# A nanobody on a PepSY domain: reading the interface residue by residue

## The starting design and how it sits

The target is a PepSY domain-containing protein from Bacillaceae, and the binder is a nanobody of 118 residues. Its loops CDR1, CDR2 and CDR3 are the parts edited here, and numbering runs sequentially along each chain.

Target sequence: MQIGTRIIYNPYTGYVLNNSLYQMEGALRDDLRPDKIEFIDLPYGYNENHFDTAIEYHVDVETKTIVVDAYIDPETGEIVYNNTAKP

Starting nanobody: QVQLQESGGGLVQAGGSLRLSCAASGYPADKLINGWYRQAPGKEREFVAAIEPNGTTDYADSVKGRFTISRDNAKNTVYLQMNSLKPEDTAVYYCAARSFLSSRWAYWGQGTQVTVSS

Here is the predicted structure of the unmutated complex.
Amino acid sequence: MQIGTRIIYNPYTGYVLNNSLYQMEGALRDDLRPDKIEFIDLPYGYNENHFDTAIEYHVDVETKTIVVDAYIDPETGEIVYNNTAKP
Amino acid sequence: QVQLQESGGGLVQAGGSLRLSCAASGYPADKLINGWYRQAPGKEREFVAAIEPNGTTDYADSVKGRFTISRDNAKNTVYLQMNSLKPEDTAVYYCAARSFLSSRWAYWGQGTQVTVSS
């Protein structure tokens, strides 16, 4: 059985929560514990431009789609940041 | 340029331990999913363990309780601690990395041989 990725996100800001739902210490950012969460299920093997090397991403809350904010350029090996990226 | 370099393989008696290292360069190891695969002669490459950016780990059933994956972010290095080794653990071990957004492992090391005798 092959199971795809569930992306859990803040439906107000688009922030992806998958790496932020654990115990922590320190100041809590406002967008890490919203009163509501939503998710997108991606099928196994799903791939889009730069997904293979993406290191930062968010959900566009209007379209409910994944947007890559930073990726590793496969030709140069350098990290590329998308200037349309949110915080 | 992204590179993964394994080390720490070798010959060990059954019941023994080894620690494999995967030095990553060209990307922050805590921004990708890092994993270990192994391939024994005449067999398909099989999943061993993975660690996510948040530290969450996953293991193949055949190694649960015996193997531990970990990451040292300061050294940009992923480790596989292998305890209670068995002859069936004999394989070439590869480290790999992929984006959280993709099921495809984009980066692979060259592999390190682990041989368990007894």
């Amino acid at each position: 059985m092959q199971i795809g990725t569930r992306i859990i996100y803040n439906p107000y800001t688009g922030y992806v929560l998958n790496n932020s739902l654990y115990q922590m210490e320190g100041a809590l950012r406002d967008d890490l514990r919203p009163d509501k969460i939503e998710f997108i299920d991606l099928p196994y093997g799903y791939n889009e431009n730069h997904f293979d090397t993406a290191i930062e991403y968010h959900v566009d809350v209007e379209t409910k789609t994944i947007v890559v904010d930073a990726y590793i350029d496969p030709e140069t090996g350098e990290i590329v940041y998308n200037n349309t990226a949110k915080p | 340029q992204v590179q993964l370099q394994e080390s720490g393989g070798g010959l060990v008696q059954a019941g023994g331990s080894l620690r494999l290292s995967c030095a990553a360069s060209g990307y922050p190891a805590d921004k990708l999913i890092n994993g270990w695969y192994r391939q024994a002669p005449g067999k398909e490459r099989e999943f061993v363990a993975a660690i996510e950016p948040n530290g969450t780990t996953d293991y193949a059933d055949s190694v649960k309780g015996r193997f531990t994956i970990s990451r040292d972010n300061a050294k940009n290095t992923v480790y596989l601690q292998m305890n209670s080794l068995k002859p069936e653990d004999t394989a070439v071990y590869y480290c790999a990395a992929r984006s959280f957004l993709s099921s495809r492992w984009a980066y692979w090391g060259q592999g390190t041989q682990v041989t368990v005798s007894s």

The structures here are modelled, and every effect on binding comes from a structure prediction model's scoring of the interface, not from an experiment. The starting nanobody has no settled placement on the target, so none of its contacts can be trusted yet. Each step edits the parent sequence, meaning the best design so far.

## The tip of CDR3

Step 1 places glycine in place of Ser102, near the tip of CDR3. The edit is predicted to strengthen binding, and it joins the parent sequence. Ser102 had no dependable contact, whereas Gly102 forms a backbone-to-backbone hydrogen bond with the target's Phe51. Glycine's lack of a side chain may let the two chains come close.

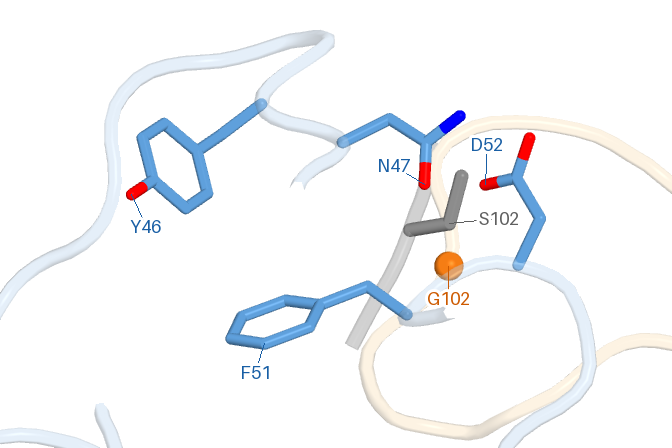
Glycine in place of Ser102 near the target's Phe51 and Asp52, with the old side chain in gray, the new residue in orange and target residues in blue. Here and below, any dashes link polar atoms that lie close in one sampled model; the text counts only contacts that most of the models share.

Step 2 tries tyrosine in place of Leu101, the neighboring residue. It is predicted to weaken binding greatly, so leucine stays. Leu101 packs against the target's Phe51, Tyr57 and Ile66; with tyrosine, the model finds no reliable placement. A bulkier side chain with a polar hydroxyl may fit this largely greasy setting less well.

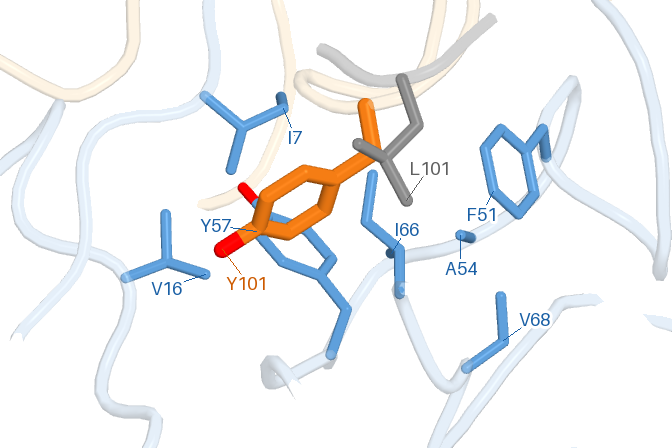
Tyrosine in place of Leu101, laid onto the earlier design's pose, near the target's Phe51, Tyr57 and Ile66.

## Three loops around the tip

Step 3 combines methionine in place of Tyr27 (CDR1), glutamine in place of Asn54 (CDR2) and tyrosine in place of Gly102. Together they are predicted to weaken binding severely, and none is kept. In the parent sequence, Tyr27 packs on the target's Ile72, Asn54 on its Asn19 and Tyr22, and Gly102 bonds to Phe51's backbone. The variant has no settled pose. Tyrosine's bulk at 102 may be one cause, but the edits cannot be separated.

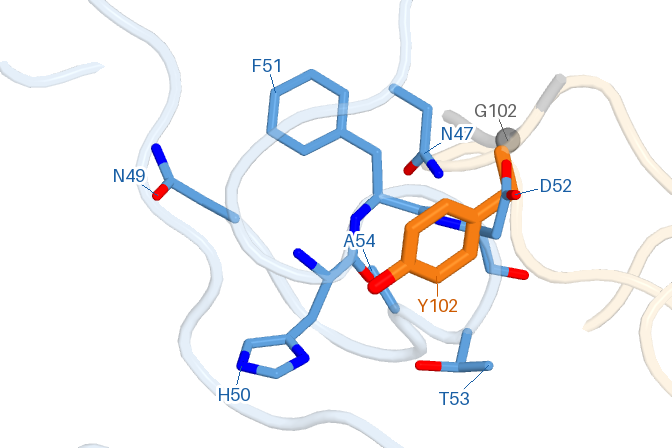
Tyrosine in place of Gly102, laid onto the earlier design's pose, near the target's Phe51, Asp52 and Thr53.

Step 4 puts lysine in place of Leu32, in CDR1. A large predicted loss of binding follows, and leucine remains. Leu32 rests against the target's Ile55, a contact between two greasy side chains. Lysine brings a positive charge there, which probably explains why the modelled complex loses its definition.

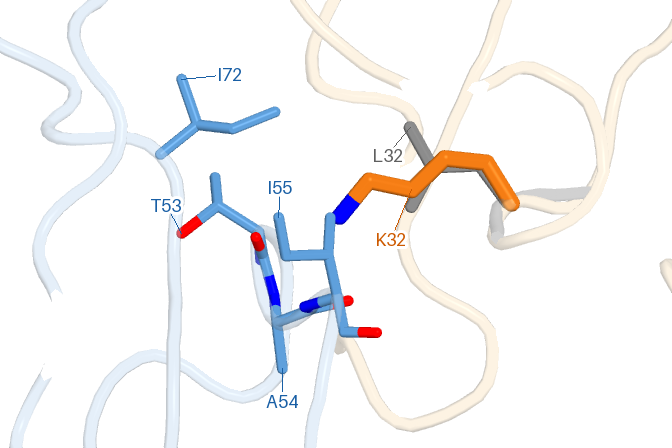
Lysine in place of Leu32, laid onto the earlier design's pose, near the target's Ile55 and Ile72.

Step 5 puts alanine in place of Asn54, in CDR2. Binding is predicted to strengthen, and alanine enters the parent sequence. The shorter side chain gives up Asn19 of the target but still packs on Tyr22. Asn54 made no hydrogen bond there, so trimming its polar group may cost little; the contacts alone do not explain a gain.

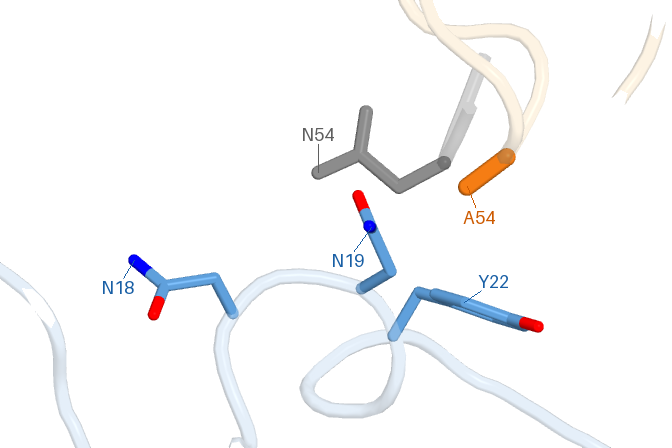
Alanine in place of Asn54 near the target's Asn19 and Tyr22.

Step 6 brings phenylalanine in place of Leu32, asparagine in place of Ser99 and leucine in place of Tyr107, the last two in CDR3. The trio is predicted to strengthen binding, and all three edits are carried forward. Phe32 now covers the target's Thr53 and Ala54 as well as Ile55. Ser99 bonded to the backbones of Phe51 and Ala54; Asn99 keeps the Phe51 bond, pairs backbone to backbone with Asp52, and reaches Tyr57 with both packing and a hydrogen bond. Leu107 keeps the contacts of Tyr107 with Thr53 and Ile72 and adds Pro74. The whole pose shifts: Val2, Pro28 and Lys31 gain contacts, while Phe100 loses Thr5, Ile7 and Asn18. Broader greasy cover may help, but the credit is shared.

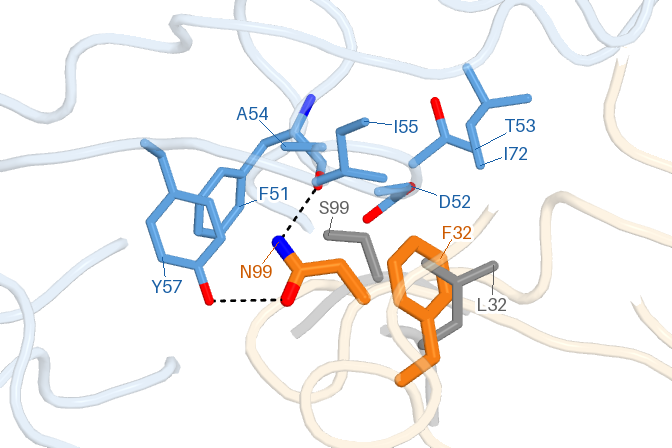
Asparagine in place of Ser99 and phenylalanine in place of Leu32, near the target's Phe51, Asp52, Ile55 and Tyr57.

## Residue 99 and the Phe51–Asp52 strip

Step 7 combines isoleucine in place of Pro28 with two returns to the starting residues, serine in place of Asn99 and serine in place of Gly102. It is predicted to weaken binding greatly, and the parent sequence is unchanged. Pro28 had packed on the target's Ile55, Asn99 had held Phe51, Asp52 and Tyr57, and Gly102 had only grazed the surface. No dependable pose survives, and the contacts cannot divide the blame.

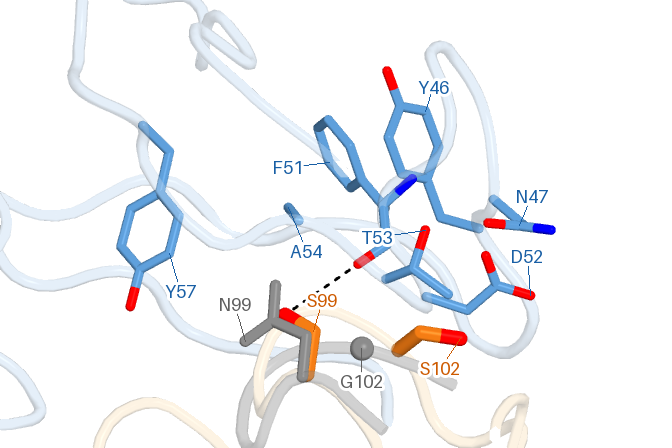
Serine in place of Asn99 and of Gly102, near the target's Phe51, Asp52 and Tyr57.

Step 8 makes just one of those edits, serine in place of Asn99. Binding is again predicted to weaken, though less severely, and asparagine stays. Ser99 still bonds to Phe51's backbone, pairs with Asp52, and regains Ala54, but both of Asn99's contacts with Tyr57 disappear. Serine's shorter side chain probably cannot span to that tyrosine. Phe100 recovers contacts with Thr5, Ile7 and Asn18, without making up the difference.

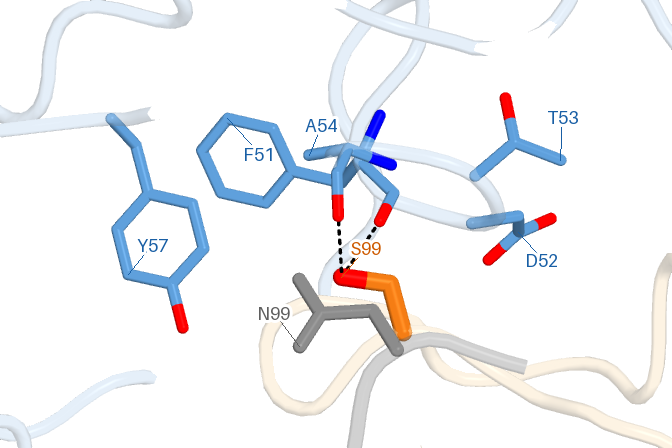
Serine in place of Asn99 near the target's Phe51, Asp52, Ala54 and Tyr57.

## From CDR1 across to the far side of CDR3

Step 9 joins serine in place of Gly26, glutamate in place of Phe32 and tyrosine in place of Leu101. The set is predicted to weaken binding strongly and is dropped. Gly26 only brushes the target's Ile79, but Phe32 packs on Thr53, Ala54 and Ile55, and Leu101 on Thr5, Ile7, Asn18, Phe51 and Tyr57. None of this is reliably placed in the variant. Glutamate's charge is a likely burden beside Ile55, though its share is unknown.

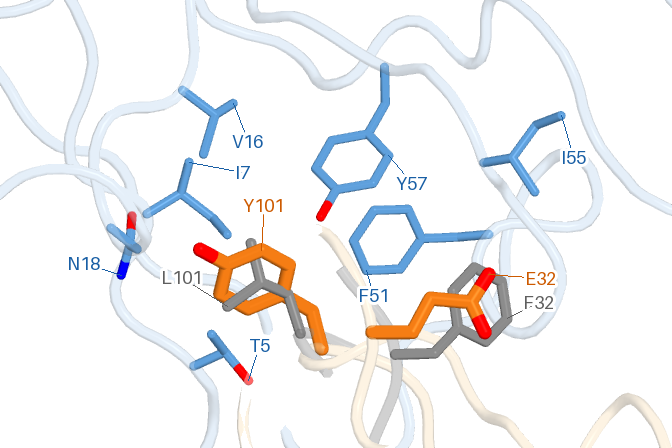
Tyrosine in place of Leu101 and glutamate in place of Phe32, near the target's Ile7, Phe51, Ile55 and Tyr57.

Step 10 tests lysine in place of Gly26, tyrosine in place of Arg104 and glutamine in place of Leu107. A large predicted weakening results, and the parent sequence stands. Lys26 gains a hydrogen bond to Gly77's backbone, but Tyr104 packs on Gly45 and gives up the backbone bond that Arg104 made to Asp52. Gln107 keeps only a light touch on Pro74, losing Thr53 and Ile72. Polar glutamine may suit that greasy patch poorly, although contacts from Gln1 and Val2 are lost too.

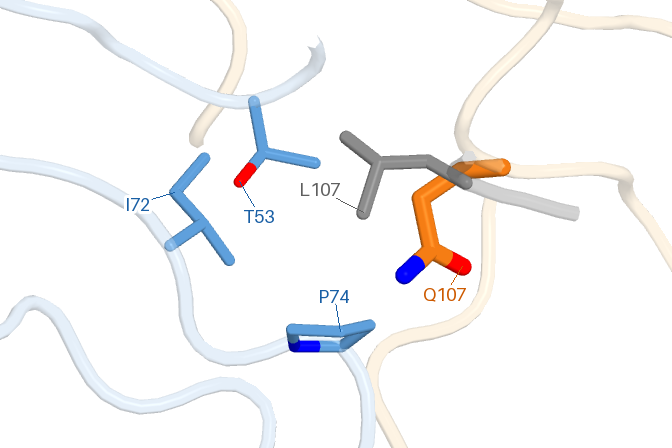
Glutamine in place of Leu107 near the target's Thr53, Ile72 and Pro74.

Step 11 brings phenylalanine in place of Pro28, glycine in place of Thr56 (CDR2) and asparagine in place of Arg104. Together they are predicted to strengthen binding, and all three join the parent sequence. Phe28 loses Pro28's contact with Ile55, and residue 56 has no lasting contact before or after. Asn104 keeps the backbone bond to the target's Asp52 and adds a side-chain hydrogen bond to it. That extra bond is a plausible source of the gain, but no single edit is isolated.

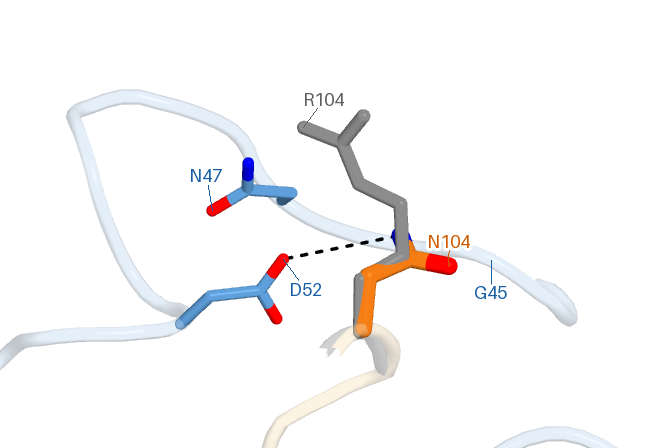
Asparagine in place of Arg104 near the target's Gly45 and Asp52.

## Leu101 and its surroundings

Step 12 returns to tyrosine in place of Leu101, now alone in the newer parent sequence. It is predicted to weaken binding, and leucine stays. Here the pose holds: Tyr101 keeps every contact of Leu101 and even adds a side-chain hydrogen bond to Asn19's backbone. The contacts therefore do not explain the loss; the larger side chain may simply fit less comfortably.

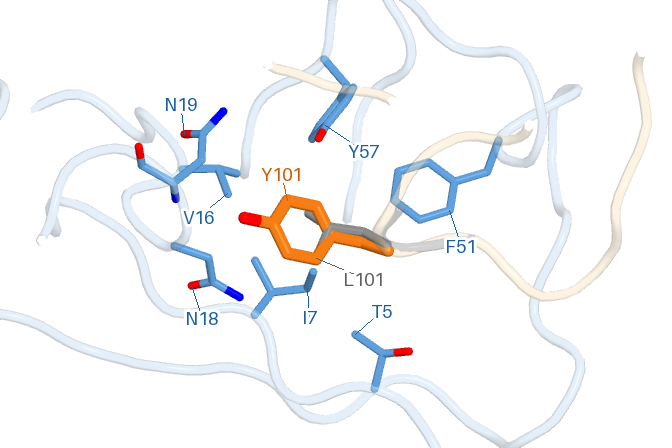
Tyrosine in place of Leu101 near the target's Thr5, Ile7, Asn19, Phe51 and Tyr57.

Step 13 uses isoleucine in place of Leu101. Binding is predicted to weaken greatly, so this edit is not kept either. Ile101 retains the backbone bond to Thr5 and the packing on Ile7, Asn18, Phe51 and Tyr57, losing only its packing on Thr5. The two side chains are equally greasy but branch differently, so shape may matter, though one lost contact hardly accounts for so large a drop.

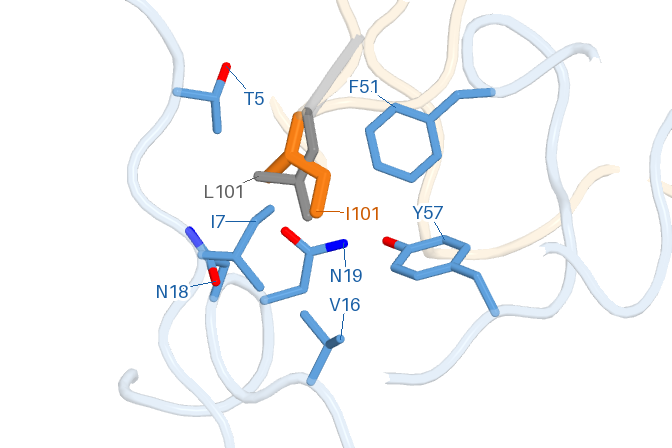
Isoleucine in place of Leu101 near the target's Thr5, Ile7, Phe51 and Tyr57.

## The Gly45–Tyr46 loop and Asp52

Step 14 sets arginine in place of Ser103, in CDR3. It is predicted to weaken binding severely, and serine remains. Ser103 packs on the target's Gly45, bonds through its side chain to Tyr46's backbone, and bonds through its own backbone to Asp52. Arg103 keeps the Asp52 bond and the Gly45 packing but trades Tyr46 for Tyr44. Its much greater size may disturb a close fit.

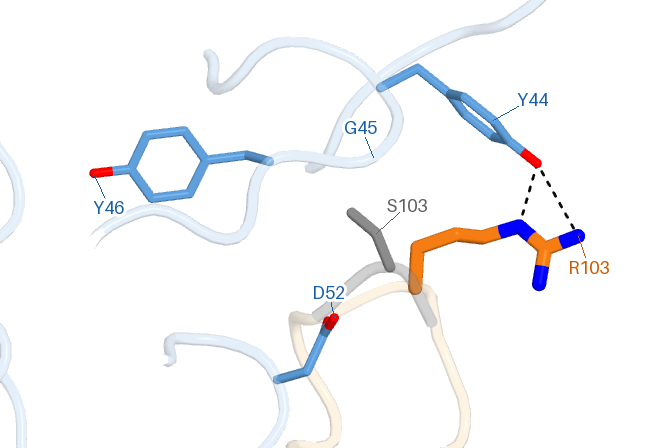
Arginine in place of Ser103 near the target's Tyr44, Gly45, Tyr46 and Asp52.

Step 15 combines lysine in place of Arg98, threonine in place of Ser103 and aspartate in place of Asn104. The result is predicted to weaken binding strongly, and all three are dropped. Residue 98 merely grazes Asp52 either way. Thr103 shifts its side-chain bond from Tyr46's backbone to Gly45's, while Asp104 loses Asn104's side-chain bond and sets a negative charge near the target's own Asp52. That repulsion is the likeliest cause, though the edits came together.

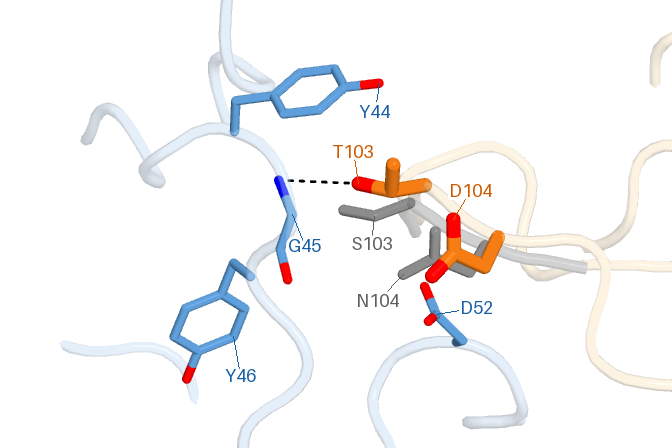
Threonine in place of Ser103 and aspartate in place of Asn104, near the target's Gly45, Tyr46 and Asp52.

Step 16 takes asparagine in place of Tyr27, tyrosine in place of Phe100 and isoleucine in place of Leu101. Binding is predicted to weaken greatly, and the parent sequence is retained. Asn27 loses Tyr27's packing on Ile55, Tyr100 still packs on Asn19, and Ile101 again misses Thr5. Since isoleucine at 101 did comparable predicted harm alone, it may account for much of this; the other two remain unjudged.

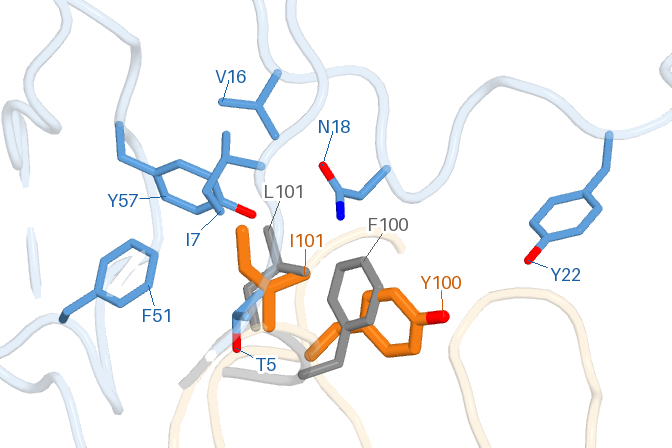
Isoleucine in place of Leu101 and tyrosine in place of Phe100, near the target's Thr5, Ile7, Asn18 and Phe51.

## The assembled interface

The overall best is the sequence from step 11, with a confident modelled pose and binding predicted to be far stronger than the starting design's.

Final nanobody: QVQLQESGGGLVQAGGSLRLSCAASGYFADKFINGWYRQAPGKEREFVAAIEPAGGTDYADSVKGRFTISRDNAKNTVYLQMNSLKPEDTAVYYCAARNFLGSNWALWGQGTQVTVSS

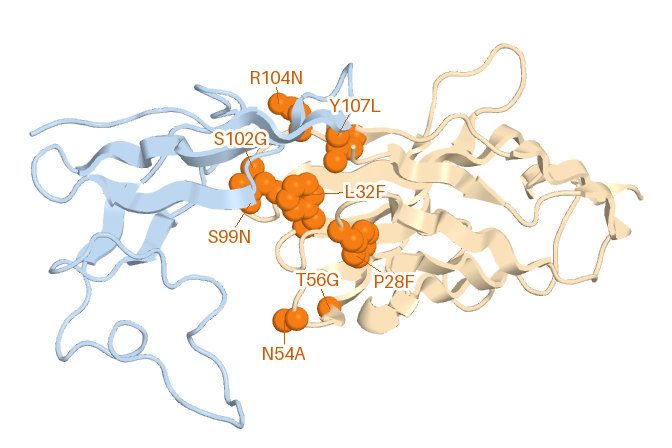
The whole final complex, with the target in pale blue, the binder in pale orange and the side chains that differ from the start as orange spheres.

## What this target wants from a binder

The predictions favor a CDR3 that runs along the target's Phe51–Asp52 strip. Leucine at 101 is the clearest preference: tyrosine and isoleucine each do worse alone. Asparagine at 99 outdoes serine in a direct comparison, probably through its reach to Tyr57. Glycine suits 102, where replacing serine helped on its own.

Serine at 103 should stay small, since arginine is strongly disfavored; threonine was tested only in company. At 104, asparagine is favored for its bonds to Asp52, and a negative charge there looks unwise, though neither effect was isolated.

In CDR1, position 32 wants a greasy side chain over Ile55. Lysine fails there alone in the predictions, and glutamate fails within a group; phenylalanine's advantage over leucine is likewise unseparated. Leucine at 107 plausibly serves the patch of Thr53, Ile72 and Pro74. In CDR2, small alanine at 54 is favored over asparagine, for reasons the contacts leave open.

The broad lesson is to match greasy side chains to the greasy patches, keep CDR3 slim where it runs close to the target, and avoid adding negative charge beside Asp52. Contact counts alone are a poor guide: tyrosine at 101 gained a hydrogen bond and was still predicted to bind less well.